Antibody recognition of a Nocardiaceae acyl carrier protein

The surface that the antibody covered on this acyl carrier protein from Nocardiaceae centered on the end of a helix and the loop leading out of it. On one side lay a group of charged helical residues, and on the other a partly hydrophobic patch where the N-terminal segment met the C-terminal helix. All structures shown here, and every gain, loss or lack of change in binding, came from computation and were not measured.

Target sequence: MATQFTLEDLRRILREGSGDSAGLDGDFAEIEFETLGYESLALLETTSRIKREFGVTLDDDAVVAATTPQQLVDLVNTALLADAQAP

Starting antibody Fv: VH: EVQLVQSGAEVKKPGASVKVSCKASGYTFTTFLMYWVRQAPGQGLEWIGEIFPNNLETNFNEKFKSRATLTVDTSTSTAYLELSSLRSEDTAVYYCARGGYGEYWGQGTLVTVSS VL: DIQMTQSPSSLSASVGDRVTITCKASQNIDSMLAWFQQKPGKAPKGLIYSASSLQSGVPSRFSGSGSGTDFTLTISSLQPEDFATYYCQQSYDDTWTFGQGTKVEIK

The two are predicted to dock like this:
Amino acid sequence: MATQFTLEDLRRILREGSGDSAGLDGDFAEIEFETLGYESLALLETTSRIKREFGVTLDDDAVVAATTPQQLVDLVNTALLADAQAP
Amino acid sequence: EVQLVQSGAEVKKPGASVKVSCKASGYTFTTFLMYWVRQAPGQGLEWIGEIFPNNLETNFNEKFKSRATLTVDTSTSTAYLELSSLRSEDTAVYYCARGGYGEYWGQGTLVTVSS
Amino acid sequence: DIQMTQSPSSLSASVGDRVTITCKASQNIDSMLAWFQQKPGKAPKGLIYSASSLQSGVPSRFSGSGSGTDFTLTISSLQPEDFATYYCQQSYDDTWTFGQGTKVEIK
């Protein structure tokens, strides 16, 4: 079974790469990144780490369009789905 | 299932070049980066470099940067490592790998460089 | 380049032993460290990614810990199939590096 990318993975990566936010301690899935205090450069760093840790490529335009943690998690898992659904 | 199948063993003289192929199947080739590692006899693992098949960007270990070329052919889902100006210390098993999540490795290709 | 130093270079152990292998980075790499297992004549196999996350299908007797510069791979109860060489690898920068390896042998 393929490993999936989780909100806990994203919480860790955000803290390590871009610093802590009080909003990360609770249910943060639907809180916009801007509201959590993460700017575009922080999100580029976060996606760069995801690409390196999970070995996946992400569409840059889709990354920019992902404004909440859940949307980014969904984007990463969609990319990983190619492995889980391979014939 | 994901498979990485490499080309067969090679014997080369110093100064020659070698090109190792790595044919991928069982996943969307352009979604995952491919990297190359080698292992000299009795030695540890040494990262050579990586290629992102979707946009062809590469990163290399500085040791190999002037001699290594990484390419892909997306129509055949195949990655290639070419190493030029071979020396006896380049004798090793060369592996391709799809890295990170759900990591998969090729079976290895022995390249022997002898005078 | 970020240097990855493993300790010990080799160890002898018996089935059932608890085995601990350490990996030290020359600079902070956060949690961007993976562990690999390699048996003779075989390609490496990923065990741990992101310092502590098990790869799919890896037995729970394997665990990883650490962040920053000091990392540990632990095998809680060594099994016959665990005699192998183990490598750590950082993915923090664009130039990945492996540790030199730790060979786990039968006592």

The prefixes H: and L: mark the antibody's heavy and light chains, and target residues have no prefix. Numbering is sequential along each chain and follows no antibody scheme.

In the starting model, H:Thr31, H:Leu33 and H:Tyr101 made backbone hydrogen bonds with Thr57, Gly55 and Phe54, respectively, while H:Phe32 lay against Val56, Leu80 and Asp83. H:Glu50 formed a salt bridge with Arg52, and the light chain met Arg12, Glu16, Arg49 and Glu53. Each trial was compared with the best design up to that point, called the reference.

Trial 1 combined H:G100D with L:T95V, and predicted affinity was lower. H:Gly100 had sat at the edge of Glu53, Phe54 and Gly55, whereas L:Thr95 had no regular contact. The variant could not be placed on the target with confidence, so its contacts were unknown. An aspartate might have crowded the helix end or repelled Glu53, but the two substitutions were not separated. Neither was kept.

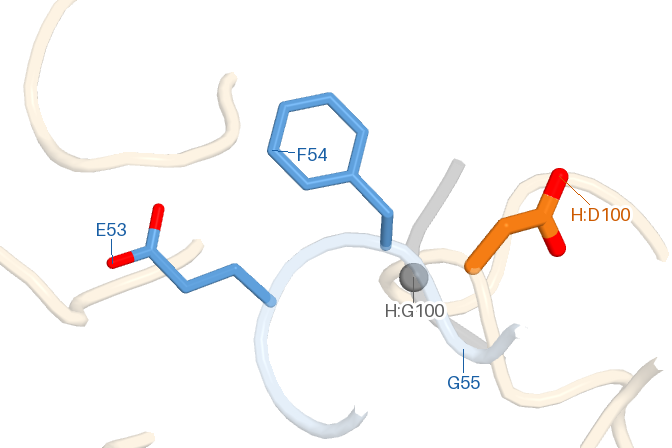
H:G100D laid onto the earlier design's pose near Glu53, Phe54 and Gly55, with the old side chain gray, the new one orange and target residues blue. In every panel, a dashed line is a polar contact in that particular model; a bond that most other predictions lack is treated as absent in the text.

In trial 2, H:F52W gave a design expected to be a much stronger binder. The phenylalanine in CDR-H2 had only grazed Thr57, but tryptophan lay across Lys51, Gly55, Val56 and Thr57. Since glycine leaves the backbone exposed, this loop probably offered a good seat for a broad, flat ring. A backbone hydrogen bond from H:Thr30 to Thr57 was lost, evidently at a tolerable cost. The variant became the reference.

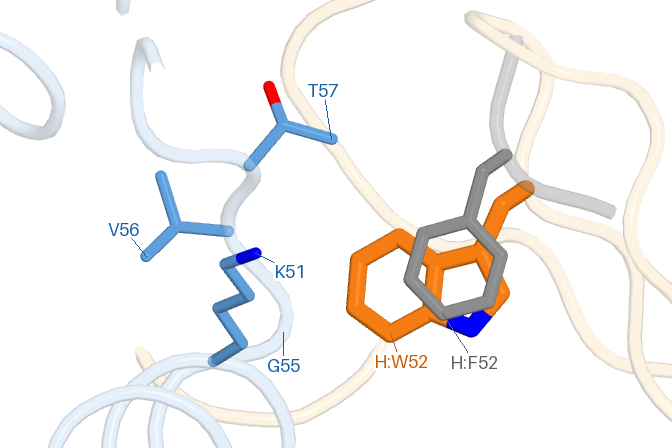
H:F52W with Lys51, Gly55, Val56 and Thr57.

Trial 3 changed adjacent CDR-H3 residues through H:Y101I and H:G102E, and predicted affinity was higher. The tyrosine had touched Gln4, Phe54 and Leu80 and hydrogen-bonded to Gln4. Isoleucine gave up that bond and nestled among Thr3, Phe5, Phe54 and Leu80, a largely nonpolar setting suited to a branched hydrocarbon. The backbone bond to Phe54 passed from position 101 to H:Gly100.

At position 102, where glycine had made no lasting contact, glutamate reached Ala2 and Thr3 and hydrogen-bonded to the latter's side chain and backbone. Elsewhere, H:Thr28 gained a bond to Asp83 and H:Trp52 lost touch with Lys51. Either substitution could have supplied the gain, and both were carried forward.

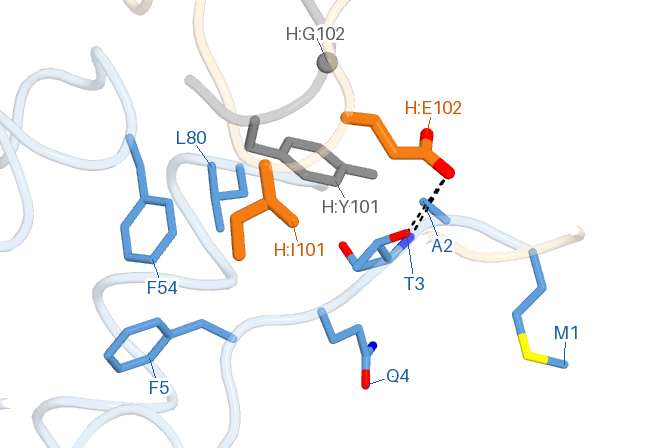
H:Y101I and H:G102E with Ala2, Thr3, Gln4, Phe5, Phe54 and Leu80.

With H:E50L in trial 4, the antibody was expected to be a weaker binder. The glutamate had paired with Arg52, and leucine, lacking a charge, found no stable partner. The light chain picked up contacts with Arg52 through L:Met32 and the backbone of L:Tyr92, but these apparently could not replace the salt bridge. H:Glu50 stayed.

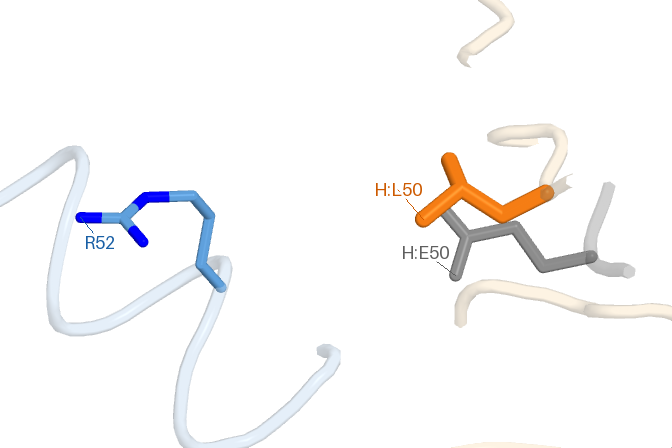
H:E50L with Arg52.

Trial 5 paired H:I101M with L:S31R, and predicted affinity fell to a much lower level. Methionine retained the isoleucine's neighbors and added Gln4. In CDR-L1, the serine had hydrogen-bonded to Glu16, whereas arginine lost those bonds and pressed against Arg12. The meeting of two positive charges was the more obvious suspect, although a cost from the flexible methionine could not be excluded. The reference was unchanged.

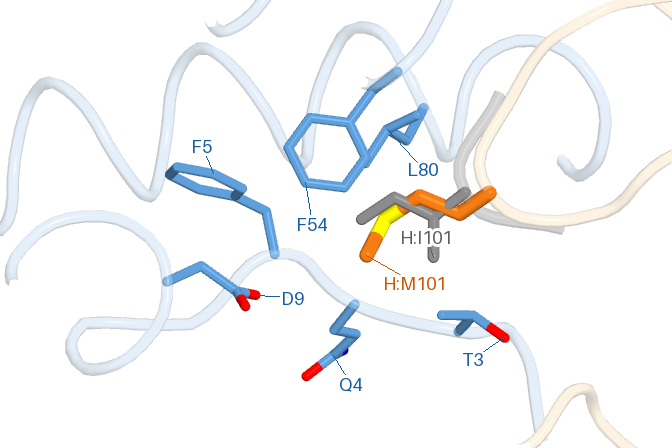
H:I101M with Thr3, Gln4, Phe5, Phe54 and Leu80.

Trial 6 brought together H:G99R, L:D30L and L:W96G, yielding an expected stronger binder. Arginine at H:99 rested against Phe54 and Gly55, which glycine had only brushed. L:Asp30 had formed a salt bridge with Arg49 but also sat close to the like-charged Glu16; leucine touched both, with neither the attraction nor the repulsion. Glycine at L:96 gave up the tryptophan's contact with Arg52.

Nearby, L:Ser31 added hydrogen bonds to Arg12 and Arg49, while H:Glu102 lost part of its hold on the N-terminal segment and H:Thr28 lost its bond to Asp83. Better packing and relief of charge repulsion may have outweighed the losses, but no single substitution could be credited. All three entered the reference.

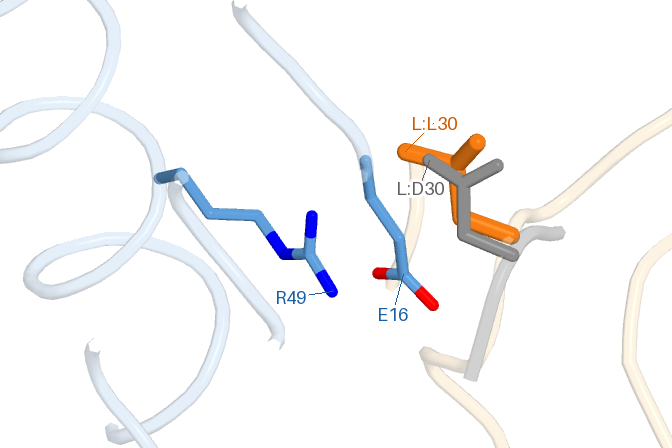
L:D30L with Glu16 and Arg49.

Trial 7 introduced H:W52G, and predicted affinity was much lower. Glycine kept none of the ring's contacts with Gly55, Val56 and Thr57. The H:Glu50 salt bridge also disappeared, as did the contacts of H:Arg99 and H:Gly100 with Phe54. Together with trial 2, this suggested that a large ring here both covered the loop and steadied the surrounding interface. The tryptophan was retained.

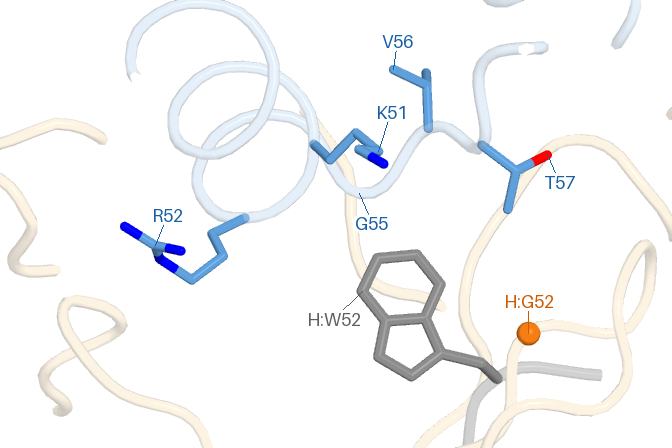
H:W52G with Gly55, Val56 and Thr57.

The pair H:F32T and L:S31Q in trial 8 produced an expected much weaker binder. H:Phe32 had covered the hydrophobic Val56 and Leu80, and L:Ser31 had bonded to Arg12, Glu16 and Arg49. No reliable model of the new complex emerged. Threonine may have been too small for the first site, or glutamine too long for the second, and both were dropped.

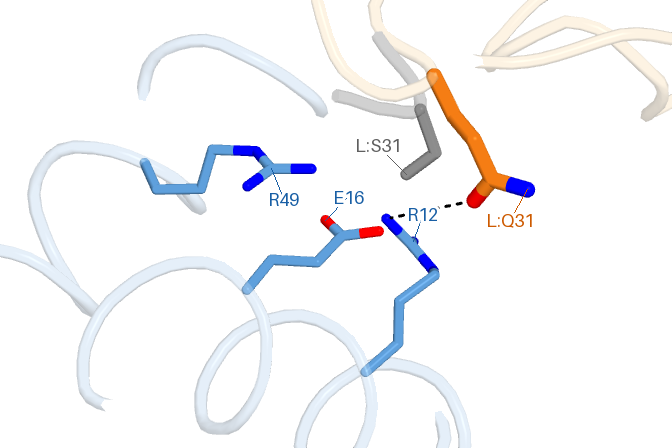
L:S31Q with Arg12, Glu16 and Arg49.

After H:N54H in trial 9, predicted affinity was about the same. Histidine lay against Thr57 as asparagine had, suggesting that this CDR-H2 position could accept either polar side chain. A new backbone hydrogen bond from L:Ser56 to Thr3 brought no evident benefit, and the substitution was not adopted.

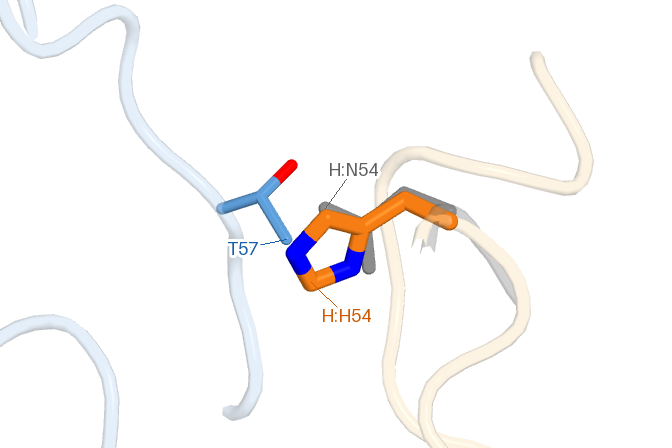
H:N54H with Thr57.

Trial 10 tested H:T28L, which left predicted affinity essentially unchanged. Both threonine and leucine only skimmed Ala82 at the rim of the interface. With so little target surface within reach, the added hydrophobicity probably had nothing to bury. The reference kept its threonine.

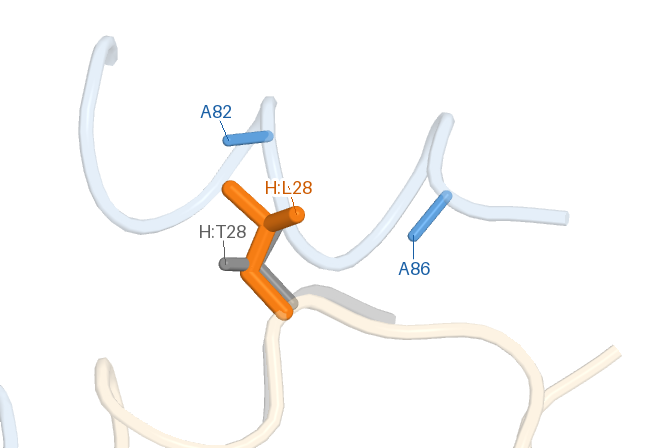
H:T28L with Ala82 and Ala86.

In trial 11, H:L33T and H:I101Y made an expected weaker binder. Threonine preserved both the backbone bond and the packing that leucine had with Gly55. Tyrosine still touched Gln4, Phe5, Phe54 and Leu80 and gained hydrogen bonds to Asp9 and the Gln4 backbone, but it left Thr3, and H:Glu102 lost its bond to that residue. The direction agreed with trial 3 in favoring isoleucine over tyrosine, though neither trial isolated that exchange. The pair was discarded.

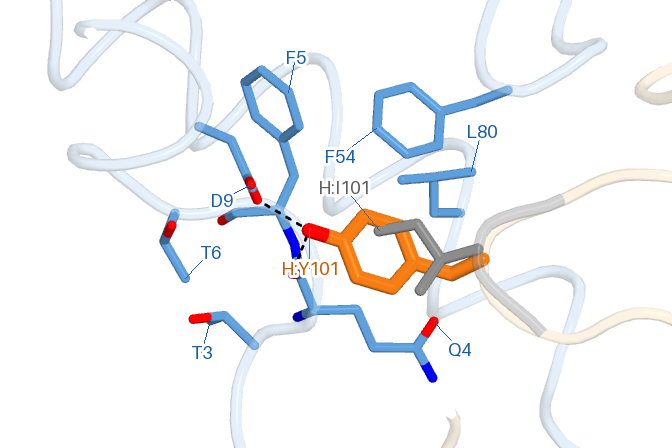
H:I101Y with Thr3, Gln4, Phe5, Asp9, Phe54 and Leu80.

Trial 12 combined H:G26N, L:S31D and L:S91Y, and predicted affinity was much lower. H:Gly26 had been marginally in touch with Ala86, and L:Ser91 with Arg52 and Glu53, while L:Ser31 held its hydrogen bonds to Arg12, Glu16 and Arg49. The variant's position on the target was too uncertain to read contacts from. Aspartate might have been repelled by Glu16 despite the neighboring arginines, or tyrosine might have lacked room. None of the three was kept.

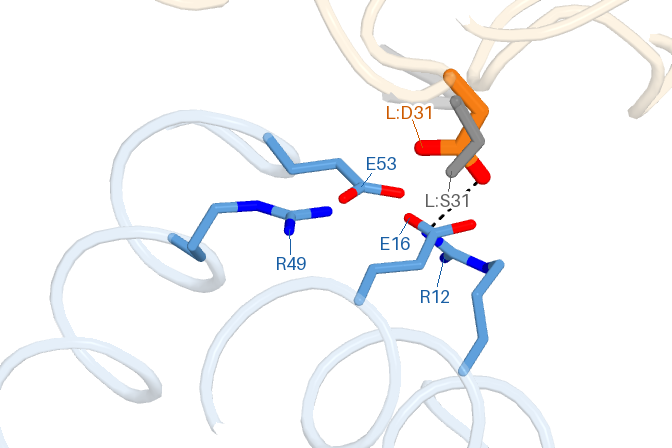
L:S31D with Arg12, Glu16, Arg49 and Glu53.

For H:R98G, H:G100P and L:Y49F in trial 13, the result was an expected weaker binder. Position H:98 had no persistent target contact before or after, and phenylalanine at the framework position L:49 stayed on Phe54 and added Thr3. Proline, which has no amide hydrogen and restricts the backbone, lost the bond that H:Gly100 had made with Phe54. That loss was a plausible cause, although removing the arginine could also have altered the shape of CDR-H3. The reference stood.

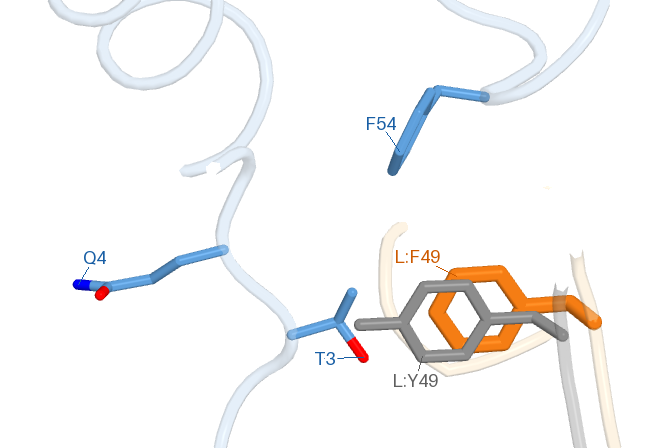
L:Y49F with Thr3, Gln4 and Phe54.

Predicted affinity was similar after L:D94T in trial 14. The CDR-L3 aspartate had only fringed Arg52, without forming a salt bridge, and threonine did likewise. Unlike the charge on H:Glu50, this one seemed to contribute little. The substitution was not carried forward.

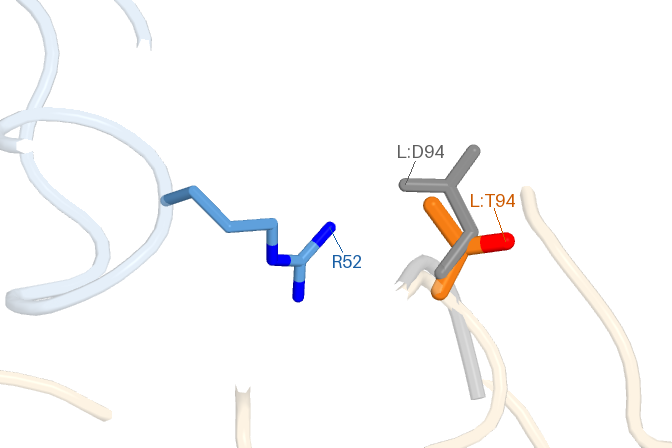
L:D94T with Arg52.

Trial 15 joined H:T31L to H:G100Y, and the variant was expected to be a much weaker binder. Leucine kept the backbone bonds to Thr57 but lost the threonine's contact with Ala79. Tyrosine lost the backbone bond to Phe54 and made only glancing contact with it and Arg52. Its neighbors loosened too, H:Arg99 leaving Phe54 and H:Ile101 leaving Gln4 and Phe5. A side chain at H:100 may have kept the loop from settling closely, but the leucine's share was unknown. Both were set aside.

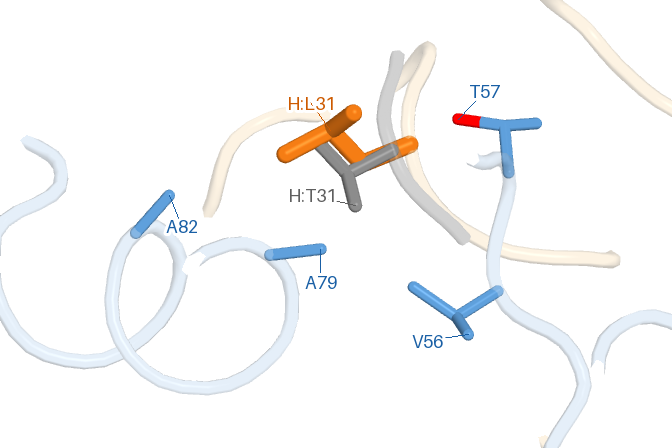
H:T31L with Val56, Thr57, Ala79 and Ala82.

Trial 16 made three light-chain substitutions, L:Y49V, L:S56K and L:Y92T, with little change in predicted affinity. Valine lost the tyrosine's packing on Phe54, lysine traded faint contacts with Met1 and Thr3 for one with Ala2, and threonine lost a faint contact with Arg52. The H:Gly100 bond to Phe54 and the H:Glu102 bond to Thr3 also vanished. New backbone bonds from L:Leu54 to Ala2, and from L:Ser91 and L:Thr95 to Arg52, may have compensated. The reference remained in place.

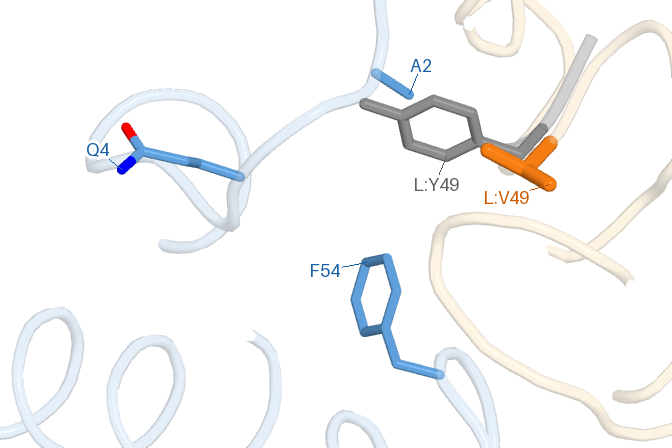
L:Y49V with Ala2, Gln4 and Phe54.

In trial 17, L:S31R alone gave lower predicted affinity. The serine's hydrogen bonds to Arg12, Glu16 and Arg49 were replaced by close contact with the like-charged Arg12, and CDR-H3 lost contacts with Phe54 and Phe5. This supported the suspicion raised in trial 5. A small, neutral hydroxyl can both donate and accept hydrogen bonds, which probably suited this site of mixed charge better than a long cation did. The serine was kept.

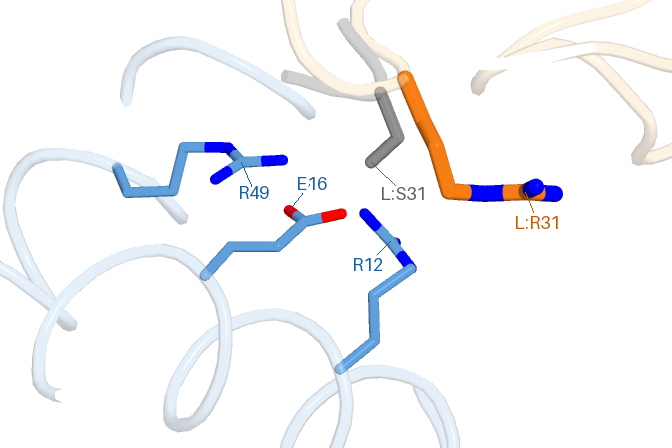
L:S31R with Arg12, Glu16 and Arg49.

The best design overall was the reference established in trial 6, carrying H:F52W, H:G99R, H:Y101I, H:G102E, L:D30L and L:W96G. It was expected to be a much stronger binder than the starting antibody, although confidence in its modelled interface was only moderate.

Final antibody Fv: VH: EVQLVQSGAEVKKPGASVKVSCKASGYTFTTFLMYWVRQAPGQGLEWIGEIWPNNLETNFNEKFKSRATLTVDTSTSTAYLELSSLRSEDTAVYYCARRGIEEYWGQGTLVTVSS VL: DIQMTQSPSSLSASVGDRVTITCKASQNILSMLAWFQQKPGKAPKGLIYSASSLQSGVPSRFSGSGSGTDFTLTISSLQPEDFATYYCQQSYDDTGTFGQGTKVEIK

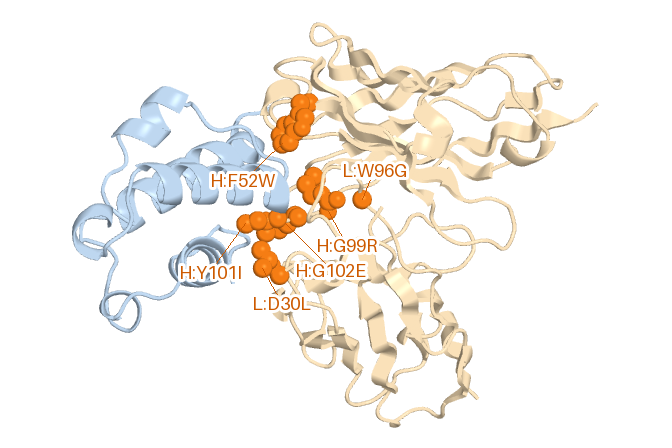
The whole final complex, with the target pale blue, the antibody pale orange and side chains that differ from the start as orange spheres.

For this target, the predictions most clearly favored a large aromatic side chain at H:52 over the Gly55 to Thr57 loop, an acidic one at H:50 opposite Arg52, and a small, neutral hydrogen-bonding one at L:31 among Arg12, Glu16 and Arg49. Backbone bonds from H:31 and H:33 ran along the same loop. With less certainty, because they were only changed in combination, the predictions favored phenylalanine at H:32 against Val56 and Leu80, glycine at H:100 and arginine at H:99 beside Phe54, isoleucine at H:101 among Phe5, Phe54 and Leu80, glutamate at H:102 near Thr3, and leucine at L:30.

The predictions argued against stripping the ring from H:52, removing the charge at H:50 or placing a cation beside Arg12. Every variant that replaced H:Gly100 also lost predicted affinity, though always with other substitutions present. The single exchanges at H:28, H:54 and L:94 were neutral, suggesting more freedom at the rim than at the center of the site.